Scientist: The target is a DUF2513 domain-containing protein from Vibrionales.

Target sequence: MRIDVQYISSLLSVFLESDTAHITLSVLENAGVKIYTDDRKGLDEKFVFHAQLLVENGLVSDKDLRSDSLNTFGISYNKSGGTIVERDVRLTQQGHDFASALNNKEVLEKLKTELTNAPFRVLFDGSQKLLEHYLTKKLDALLA

Starting minibinder: GKVLTIKTQLDLTVNGYIDDDSGRMTVVKFVFKGQDFEIILNEDVPNKAIIFPKDDDGEIRALWIEWTVDSNNRVTALTIEFEGQTFTETQ

The two are predicted to dock like this:
């Protein structure tokens, strides 16, 4: 499965649009993120893939600031099956930086067209540089 | 503390353990086909859990667990959905 930057943008925007410091899987699902399979007997593979990337890269954490497994989202797997509990999840500083950059439509479209199939670090760093570029142009125009 | 118990004809029994002082659900234990499962709830788990226990044949079942609270956040009901059926126990 390939990284879908539009999907990441949509997922992270739920955090930005919330009035609370933390959200849950139920909030994500209610906002239109597909969390579960259609038969509701498992997790959606696209969600699992991208949730692991967010945790692995330290973009989300639980309220105890842990970001080392899917348990950050309240998801646990073991030999006896799996459990999912409602758990408070937040964006980290890096998560907010990425979410803010992807929330800029010009940045998002540039990443989708110019950095297709790029590694996550390149997408992240590219998003920050593109956002800085557009903000700098705006600040220069305001100070003129 | 109090225990809300749901017994079903599907080889499933679910017990929700409630702390007397806070009124919060602290542990959910269930037995499915003779296998014991336990979920320890910390104070940040609001009112929903979803569990995918494997049976002896390795088949995954979905057990949806939810509890409702009153205006003081004290548990008033335990609800489960399992194999397309809904069961509720109130106090």
């Amino acid at each position: 499965m390939r990284i879908d930057v539009q999907y990441i943008s949509s997922l992270l925007s739920v955090f930005l649009e919330s009035d609370t410091a933390h959200i849950t899987l139920s909030v994500l699902e209610n906002a239109g993120v597909k969390i579960y399979t259609d038969d509701r007997k498992g997790l959606d593979e696209k969600f699992v893939f991208h949730a692991q990337l967010l945790v692995e890269n330290g973009l989300v954490s639980d309220k105890d600031l842990r970001s080392d497994s899917l348990n950050t989202f309240g998801i646990s797997y073991n030999k006896s099956g799996g459990t999912i509990v409602e758990r408070d999840v937040r964006l980290t500083q890096q998560g907010h930086d990425f979410a803010s950059a992807l929330n800029n439509k010009e940045v998002l479209e540039k990443l989708k067209t110019e950095l297709t199939n790029a590694p996550f670090r390149v997408l992240f760093d590219g998003s920050q540089k593109l956002l800085e570029h557009y903000l700098t142009k705006k600040l220069d125009a305001l100070l003129a | 503390g109090k225990v809300l118990t749901i017994k079903t004809q599907l080889d499933l029994t679910v017990n929700g353990y409630i702390d007397d002082d806070s009124g919060r659900m602290t542990v959910v234990k269930f037995v499915f086909k003779g296998q014991d499962f336990e979920i320890i709830l910390n104070e940040d788990v609001p009112n929903k859990a979803i569990i995918f226990p494997k049976d002896d044949d390795g088949e995954i079942r979905a057990l949806w667990i939810e509890w409702t609270v009153d205006s003081n956040n004290r548990v008033t009901a335990l609800t489960i959905e399992f194999e397309g059926q809904t069961f509720t126990e109130t106090q």

All structures and outcomes here are model predictions, untested by experiment.

The first variant carries Lys48Asn. The binder's Lys48 lies against target Glu86, and their backbones share a hydrogen bond. What does asparagine do?

Colleague: It is predicted to be harmful, and the starting design remains the parent sequence. The variant cannot be placed reliably on the target, so its contacts are unknown. A long, positive side chain may suit the acidic Glu86 better.

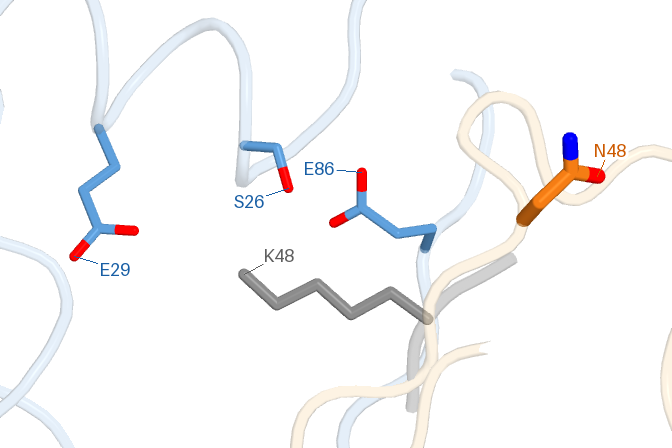
Lys48Asn laid onto the parent's pose near target Ser26, Glu29 and Glu86, with the old side chain gray, the new one orange and target residues blue. Only one of the repeated predictions is pictured each time, with dashes for its possible hydrogen bonds; the text counts only contacts that most of the models share.

Scientist: In the same binder strand, the fifth, Phe52 contacts target Lys41, Gly42, Gly82 and Ile84 and makes a backbone hydrogen bond with Gly82. How does Phe52Glu fare?

Colleague: It underperforms in silico and is set aside. No dependable binding arrangement emerges. One possibility is that a charged group loses too much contact with water in this spot, even with a lysine nearby.

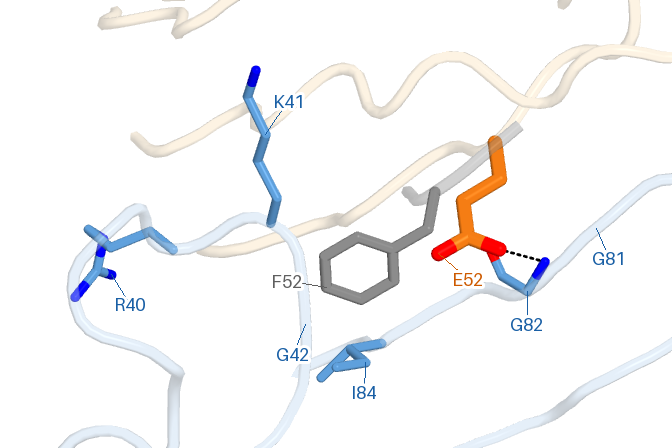
Phe52Glu with target Arg40, Lys41, Gly42, Gly81, Gly82 and Ile84.

Scientist: And the opposite charge in place of that ring, Phe52Arg?

Colleague: This variant is predicted to bind more weakly, so Phe52 stays. Its placement is again uncertain, but the two results suggest that the site dislikes a charge of either sign.

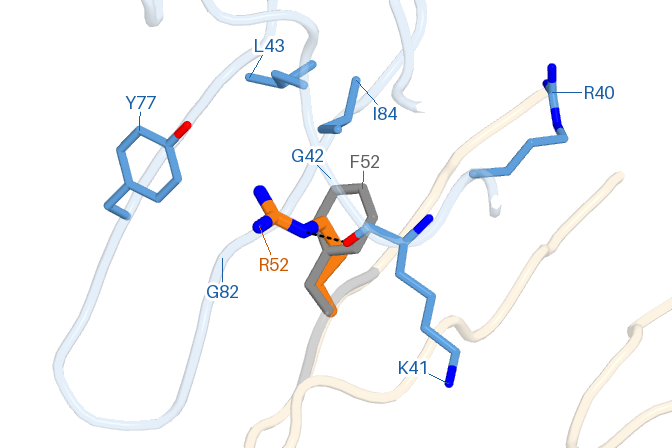
Phe52Arg among target Arg40, Lys41, Gly42, Leu43, Tyr77, Gly82 and Ile84.

Scientist: Back at the binder lysine beside target Glu86, what about Lys48Arg?

Colleague: It is predicted to be harmless but brings no gain, and the parent sequence keeps lysine. Arginine preserves the packing and backbone bond with Glu86 and adds a hydrogen bond to target Ser26. It probably substitutes well because it is also long, flexible and positive.

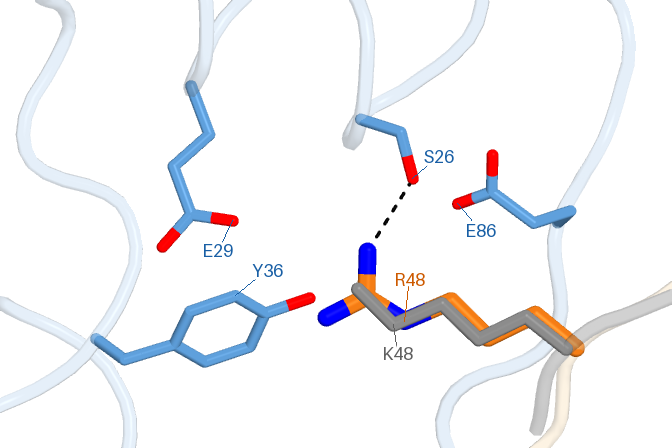
Lys48Arg with target Ser26, Glu29, Tyr36 and Glu86.

Scientist: Pro46, in a binder loop, also rests against target Glu86. What happens with Pro46Lys?

Colleague: The variant outperforms in silico and becomes the parent sequence. Lys46 still touches Glu86, now forms a backbone hydrogen bond with it, and makes a salt bridge to target Asp88. Binder Ile39 also comes into contact with target Thr83. Proline has no backbone amide hydrogen to donate, so the gain may come from supplying one, from the complementary charge, or from both.

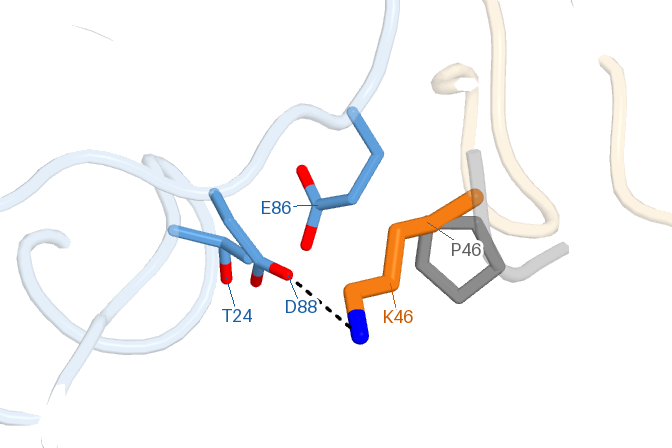
Pro46Lys beside target Thr24, Glu86 and Asp88.

Scientist: The binder's loop residue Asn42 has no lasting contact with the target. Does Asn42Asp matter?

Colleague: It is predicted to be helpful and is carried forward. Asp42 forms a salt bridge with target Arg87, while binder Asp44 loses its own bridge to that arginine. Farther off, binder Trp64 gains a hydrogen bond to the backbone of target Arg40. Since Arg87 merely changes partners, the new bridge may not be the whole explanation.

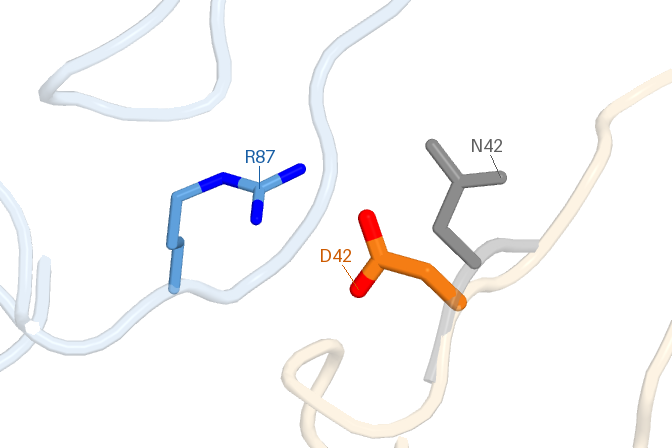
Asn42Asp and target Arg87.

Scientist: Pro53, in the binder's fifth strand, only grazes target Ser80. What is the effect of Pro53Phe?

Colleague: The variant is predicted to bind more tightly and takes over as the parent sequence. Phenylalanine makes just as little contact with Ser80. Elsewhere, binder Lys46 settles against target Asp88, and binder Phe52 loses its packing with target Gly82. These contacts offer no clear explanation, though removing proline may let the strand adopt a more favorable shape.

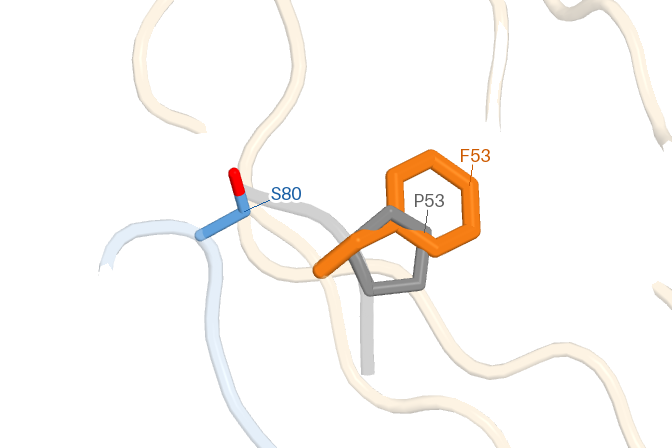
Pro53Phe and target Ser80.

Scientist: Binder Phe52 now sits against target Tyr36, Lys41, Gly42 and Ile84, still with its backbone bond to Gly82. How does Phe52Gln compare?

Colleague: It comes out about level in silico, and phenylalanine is retained. Glutamine keeps the backbone bond, lies against Gly82 and hydrogen-bonds to the backbone of Lys41. An aromatic ring therefore seems dispensable, at least in this parent sequence. A neutral amide may make up for lost packing with a polar contact, while avoiding the charge that glutamate and arginine bring.

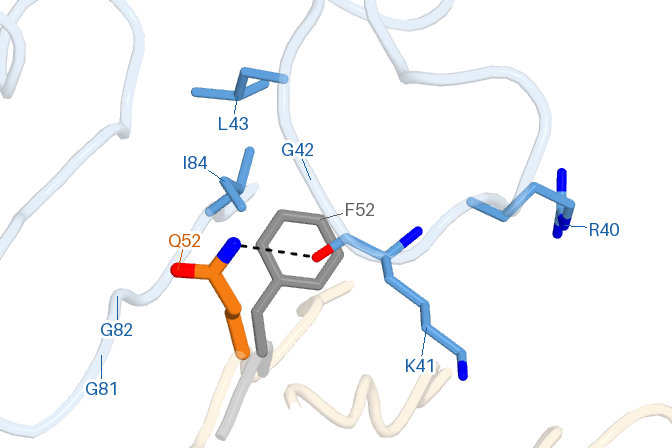
Phe52Gln among target Arg40, Lys41, Gly42, Leu43, Gly81, Gly82 and Ile84.

Scientist: In the binder's sixth strand, Trp64 leans on target Tyr36 and Arg40 and hydrogen-bonds to the Arg40 backbone. What does Trp64Phe do?

Colleague: Weaker binding is predicted, so tryptophan stays. Phenylalanine still touches Arg40 but loses Tyr36 and the hydrogen bond, and binder Ile50 loses its packing with target Ile84. Binder Glu59 and Ile60 pick up contacts with target Lys41, apparently without compensating. The larger indole probably matters because it spans both target residues and carries an NH donor, which phenylalanine's ring lacks.

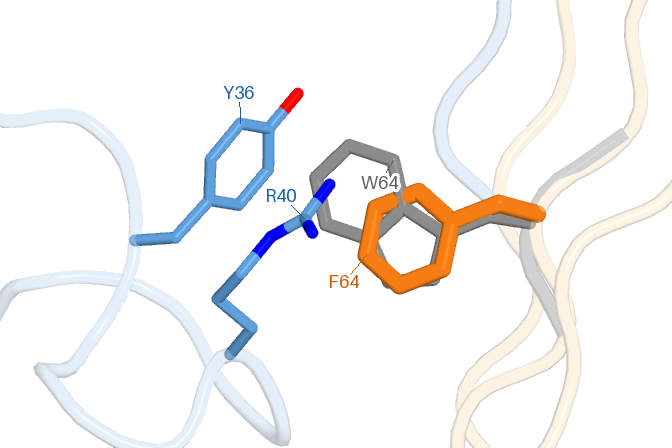
Trp64Phe with target Tyr36 and Arg40.

Scientist: Ile51, in the binder's fifth strand, makes only glancing contact with target Gly82 and Thr83. What about Ile51Gln?

Colleague: This replacement is predicted to be helpful and joins the parent sequence. Gln51 fits against Thr83 and hydrogen-bonds both to it and to the Gly82 backbone, although the backbone bond between binder Lys54 and target Ser80 disappears. The likely advantage is that an amide can engage polar groups for which isoleucine's hydrocarbon offers no partner.

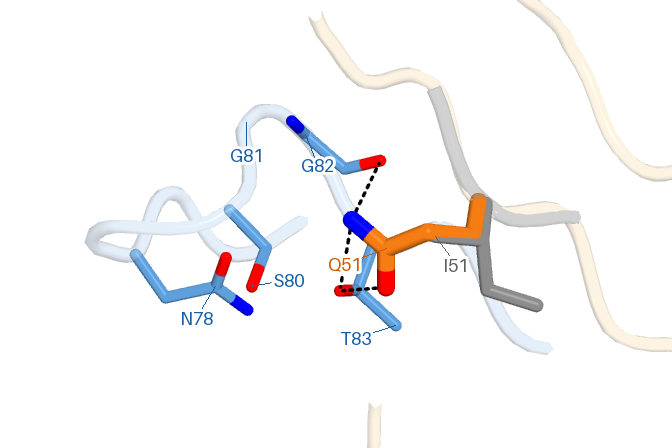
Ile51Gln near target Asn78, Ser80, Gly81, Gly82 and Thr83.

Scientist: Glu81, in the binder's seventh strand, has a salt bridge with target Arg40. What follows when Glu81Arg reverses its charge?

Colleague: The reversal is predicted to be harmless, and the parent sequence is unchanged. Arg81 finds no stable partner on the target. The lost bridge presumably contributes little, as is common for charge pairs exposed to water.

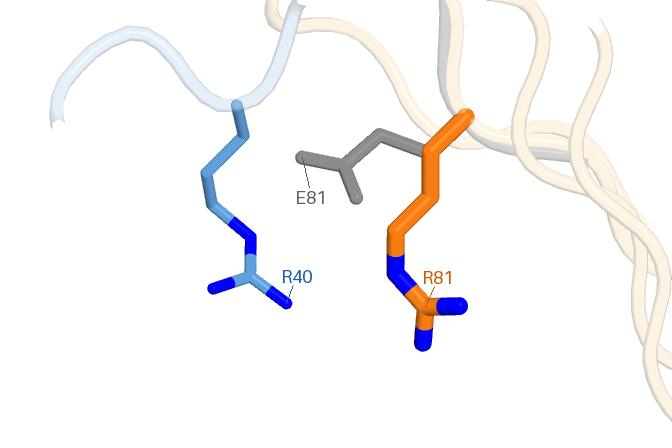
Glu81Arg and target Arg40.

Scientist: Binder Asp42 pairs with target Arg87. How does Asp42Tyr do?

Colleague: Predicted binding is about the same, and aspartate stays. Tyrosine makes no persistent target contact. Binder Asp44 leaves target Lys63 and resumes its salt bridge with Arg87, so this neighboring acid may cover for the missing one.

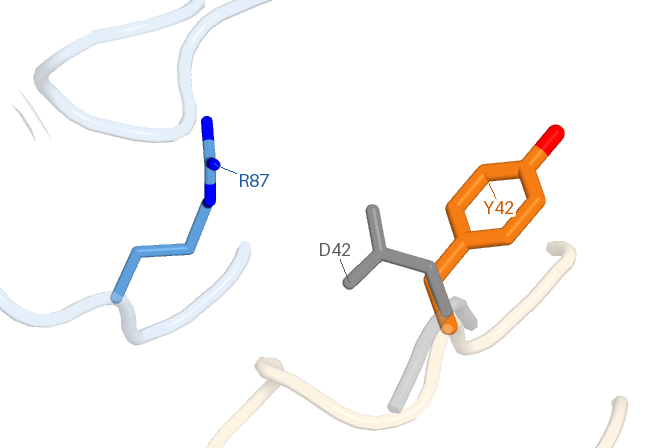
Asp42Tyr and target Arg87.

Scientist: Binder Lys48 still has its packing and backbone bond with target Glu86. What is predicted for Lys48Tyr?

Colleague: It underperforms the parent sequence in silico and is dropped. Tyrosine keeps both interactions, so the contacts alone don't explain the result. With arginine tolerated and asparagine disfavored, the simplest inference is that this position benefits from a positive charge near Glu86.

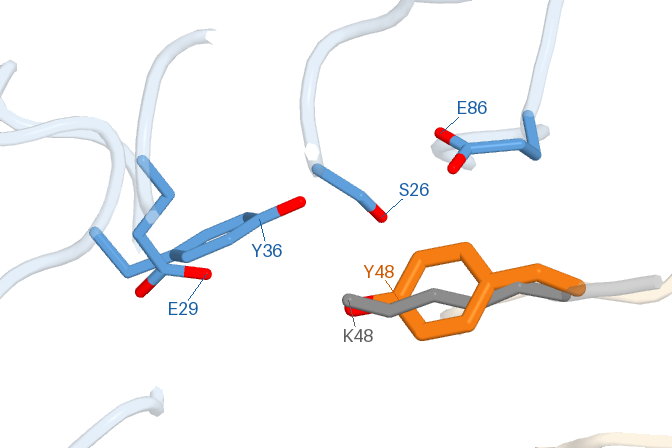
Lys48Tyr with target Ser26, Glu29, Tyr36 and Glu86.

Scientist: Asp42Glu lengthens the binder acid that bridges to target Arg87. Does that change anything?

Colleague: It is neutral in silico and is not adopted. Glu42 only brushes Arg87, and binder Asp44 again moves over from target Lys63 to form the bridge. As with tyrosine, the loop seems able to serve Arg87 from either position.

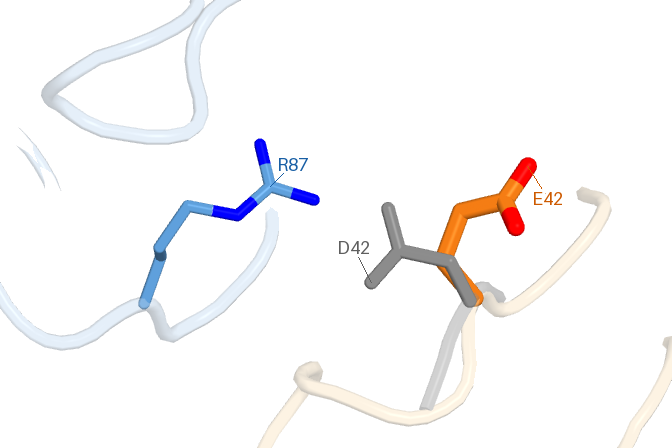
Asp42Glu and target Arg87.

Scientist: Ile60, in the binder's sixth strand, is just within reach of target Lys41. How about Ile60Tyr?

Colleague: The variant is predicted to bind about as well as the parent sequence, which keeps isoleucine. Tyr60 makes a hydrogen bond to Lys41 through its backbone, while binder Glu81 loses its bridge to target Arg40. The larger ring itself seems to add little.

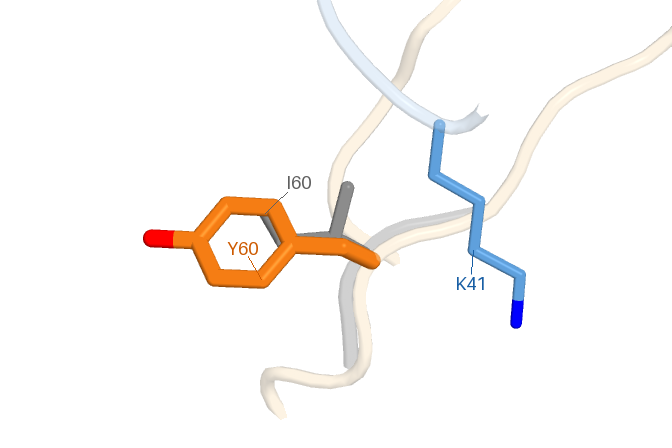
Ile60Tyr and target Lys41.

Scientist: Binder Phe53 has only its faint contact with target Ser80. What does the added hydroxyl of Phe53Tyr do?

Colleague: It makes no appreciable difference in silico, so Phe53 remains. Tyrosine touches Ser80 just as lightly. That fits the idea that the earlier gain comes from removing proline, although two aromatic replacements cannot rule out a role for the ring.

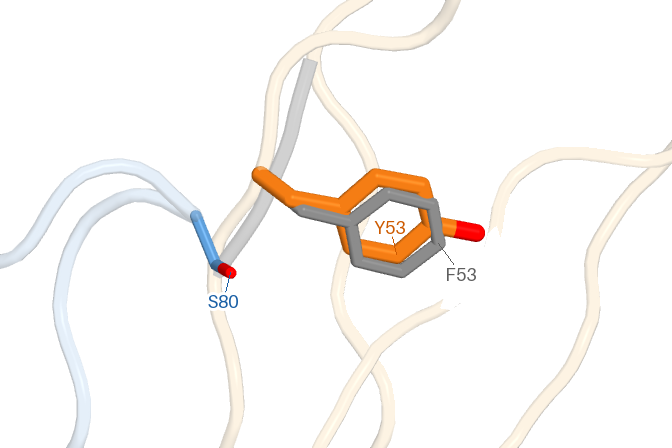
Phe53Tyr and target Ser80.

Scientist: Glu83, in a binder loop, forms a salt bridge with target Lys41. What if Glu83Asp shortens it?

Colleague: The shortening is predicted to be harmless, though it is not carried forward. Asp83 has no sustained contact with the target, probably for lack of reach, which suggests that this bridge is also dispensable.

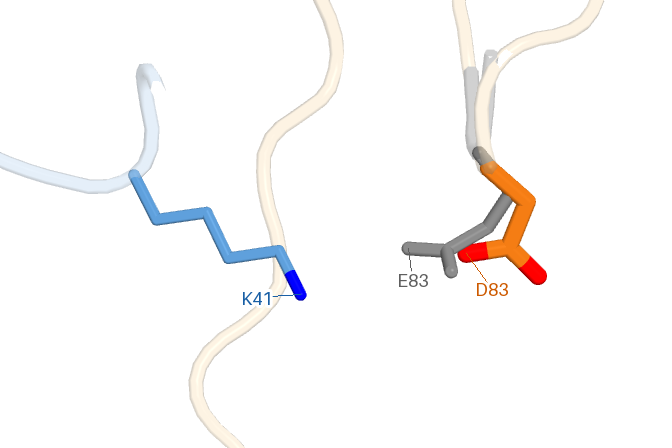
Glu83Asp and target Lys41.

Scientist: Glu59, in the binder's sixth strand, skims that same target lysine. How does Glu59Lys fare?

Colleague: It roughly matches the parent sequence in silico, and glutamate is kept. Lys59 puts a positive charge close to target Lys41 with no evident penalty, perhaps because both side chains are flexible and screened by water.

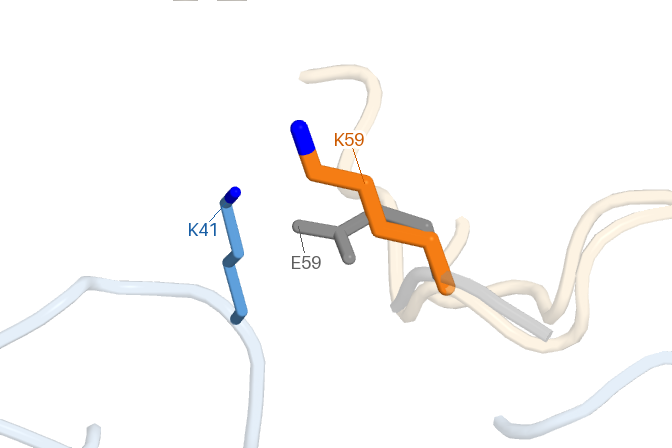
Glu59Lys and target Lys41.

Scientist: Which design ranks highest overall?

Colleague: The one combining Asn42Asp, Pro46Lys, Ile51Gln and Pro53Phe. It outperforms the starting design by a large margin in silico, and its interface is predicted with confidence.

Final sequence: GKVLTIKTQLDLTVNGYIDDDSGRMTVVKFVFKGQDFEIILDEDVKNKAIQFFKDDDGEIRALWIEWTVDSNNRVTALTIEFEGQTFTETQ

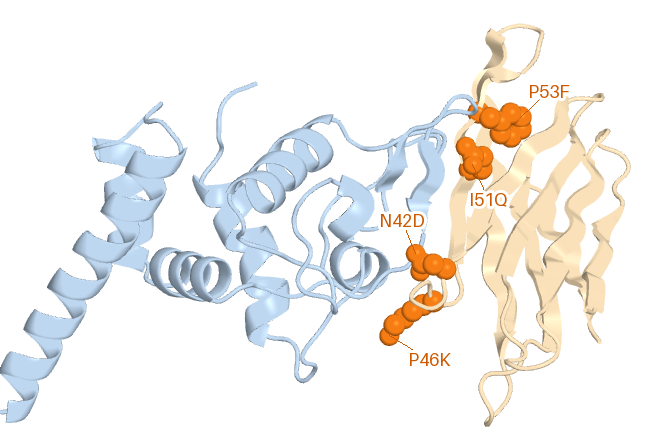
The whole final complex, with the target pale blue, the binder pale orange and the side chains that differ from the start as orange spheres.

Scientist: So what does this target want from a binder?

Colleague: The predictions favor a binder strand and adjoining loop that pair with the target's backbone from Gly82 to Glu86, through binder positions 46, 48, 50 and 52. Along that stretch they prefer lysine at 46, near target Glu86 and Asp88, and lysine or arginine at 48. Glutamine at 51 suits target Gly82 and Thr83, while 52 does best with an uncharged residue, either phenylalanine or glutamine. Binder Ile50 lies against target Tyr36 and Ile84, though no variant probes it, and tryptophan at 64 is favored for spanning target Tyr36 and Arg40.

Aspartate at binder position 42 ranks above asparagine, yet tyrosine and glutamate do about as well when binder Asp44 takes over target Arg87. The salt bridges from binder positions 81 and 83 each appear optional, and 59 and 60 tolerate the replacements tried. In the binder, the predictions argue against proline at 46 or 53, asparagine or tyrosine at 48, a charge at 52, and shrinking Trp64 to phenylalanine.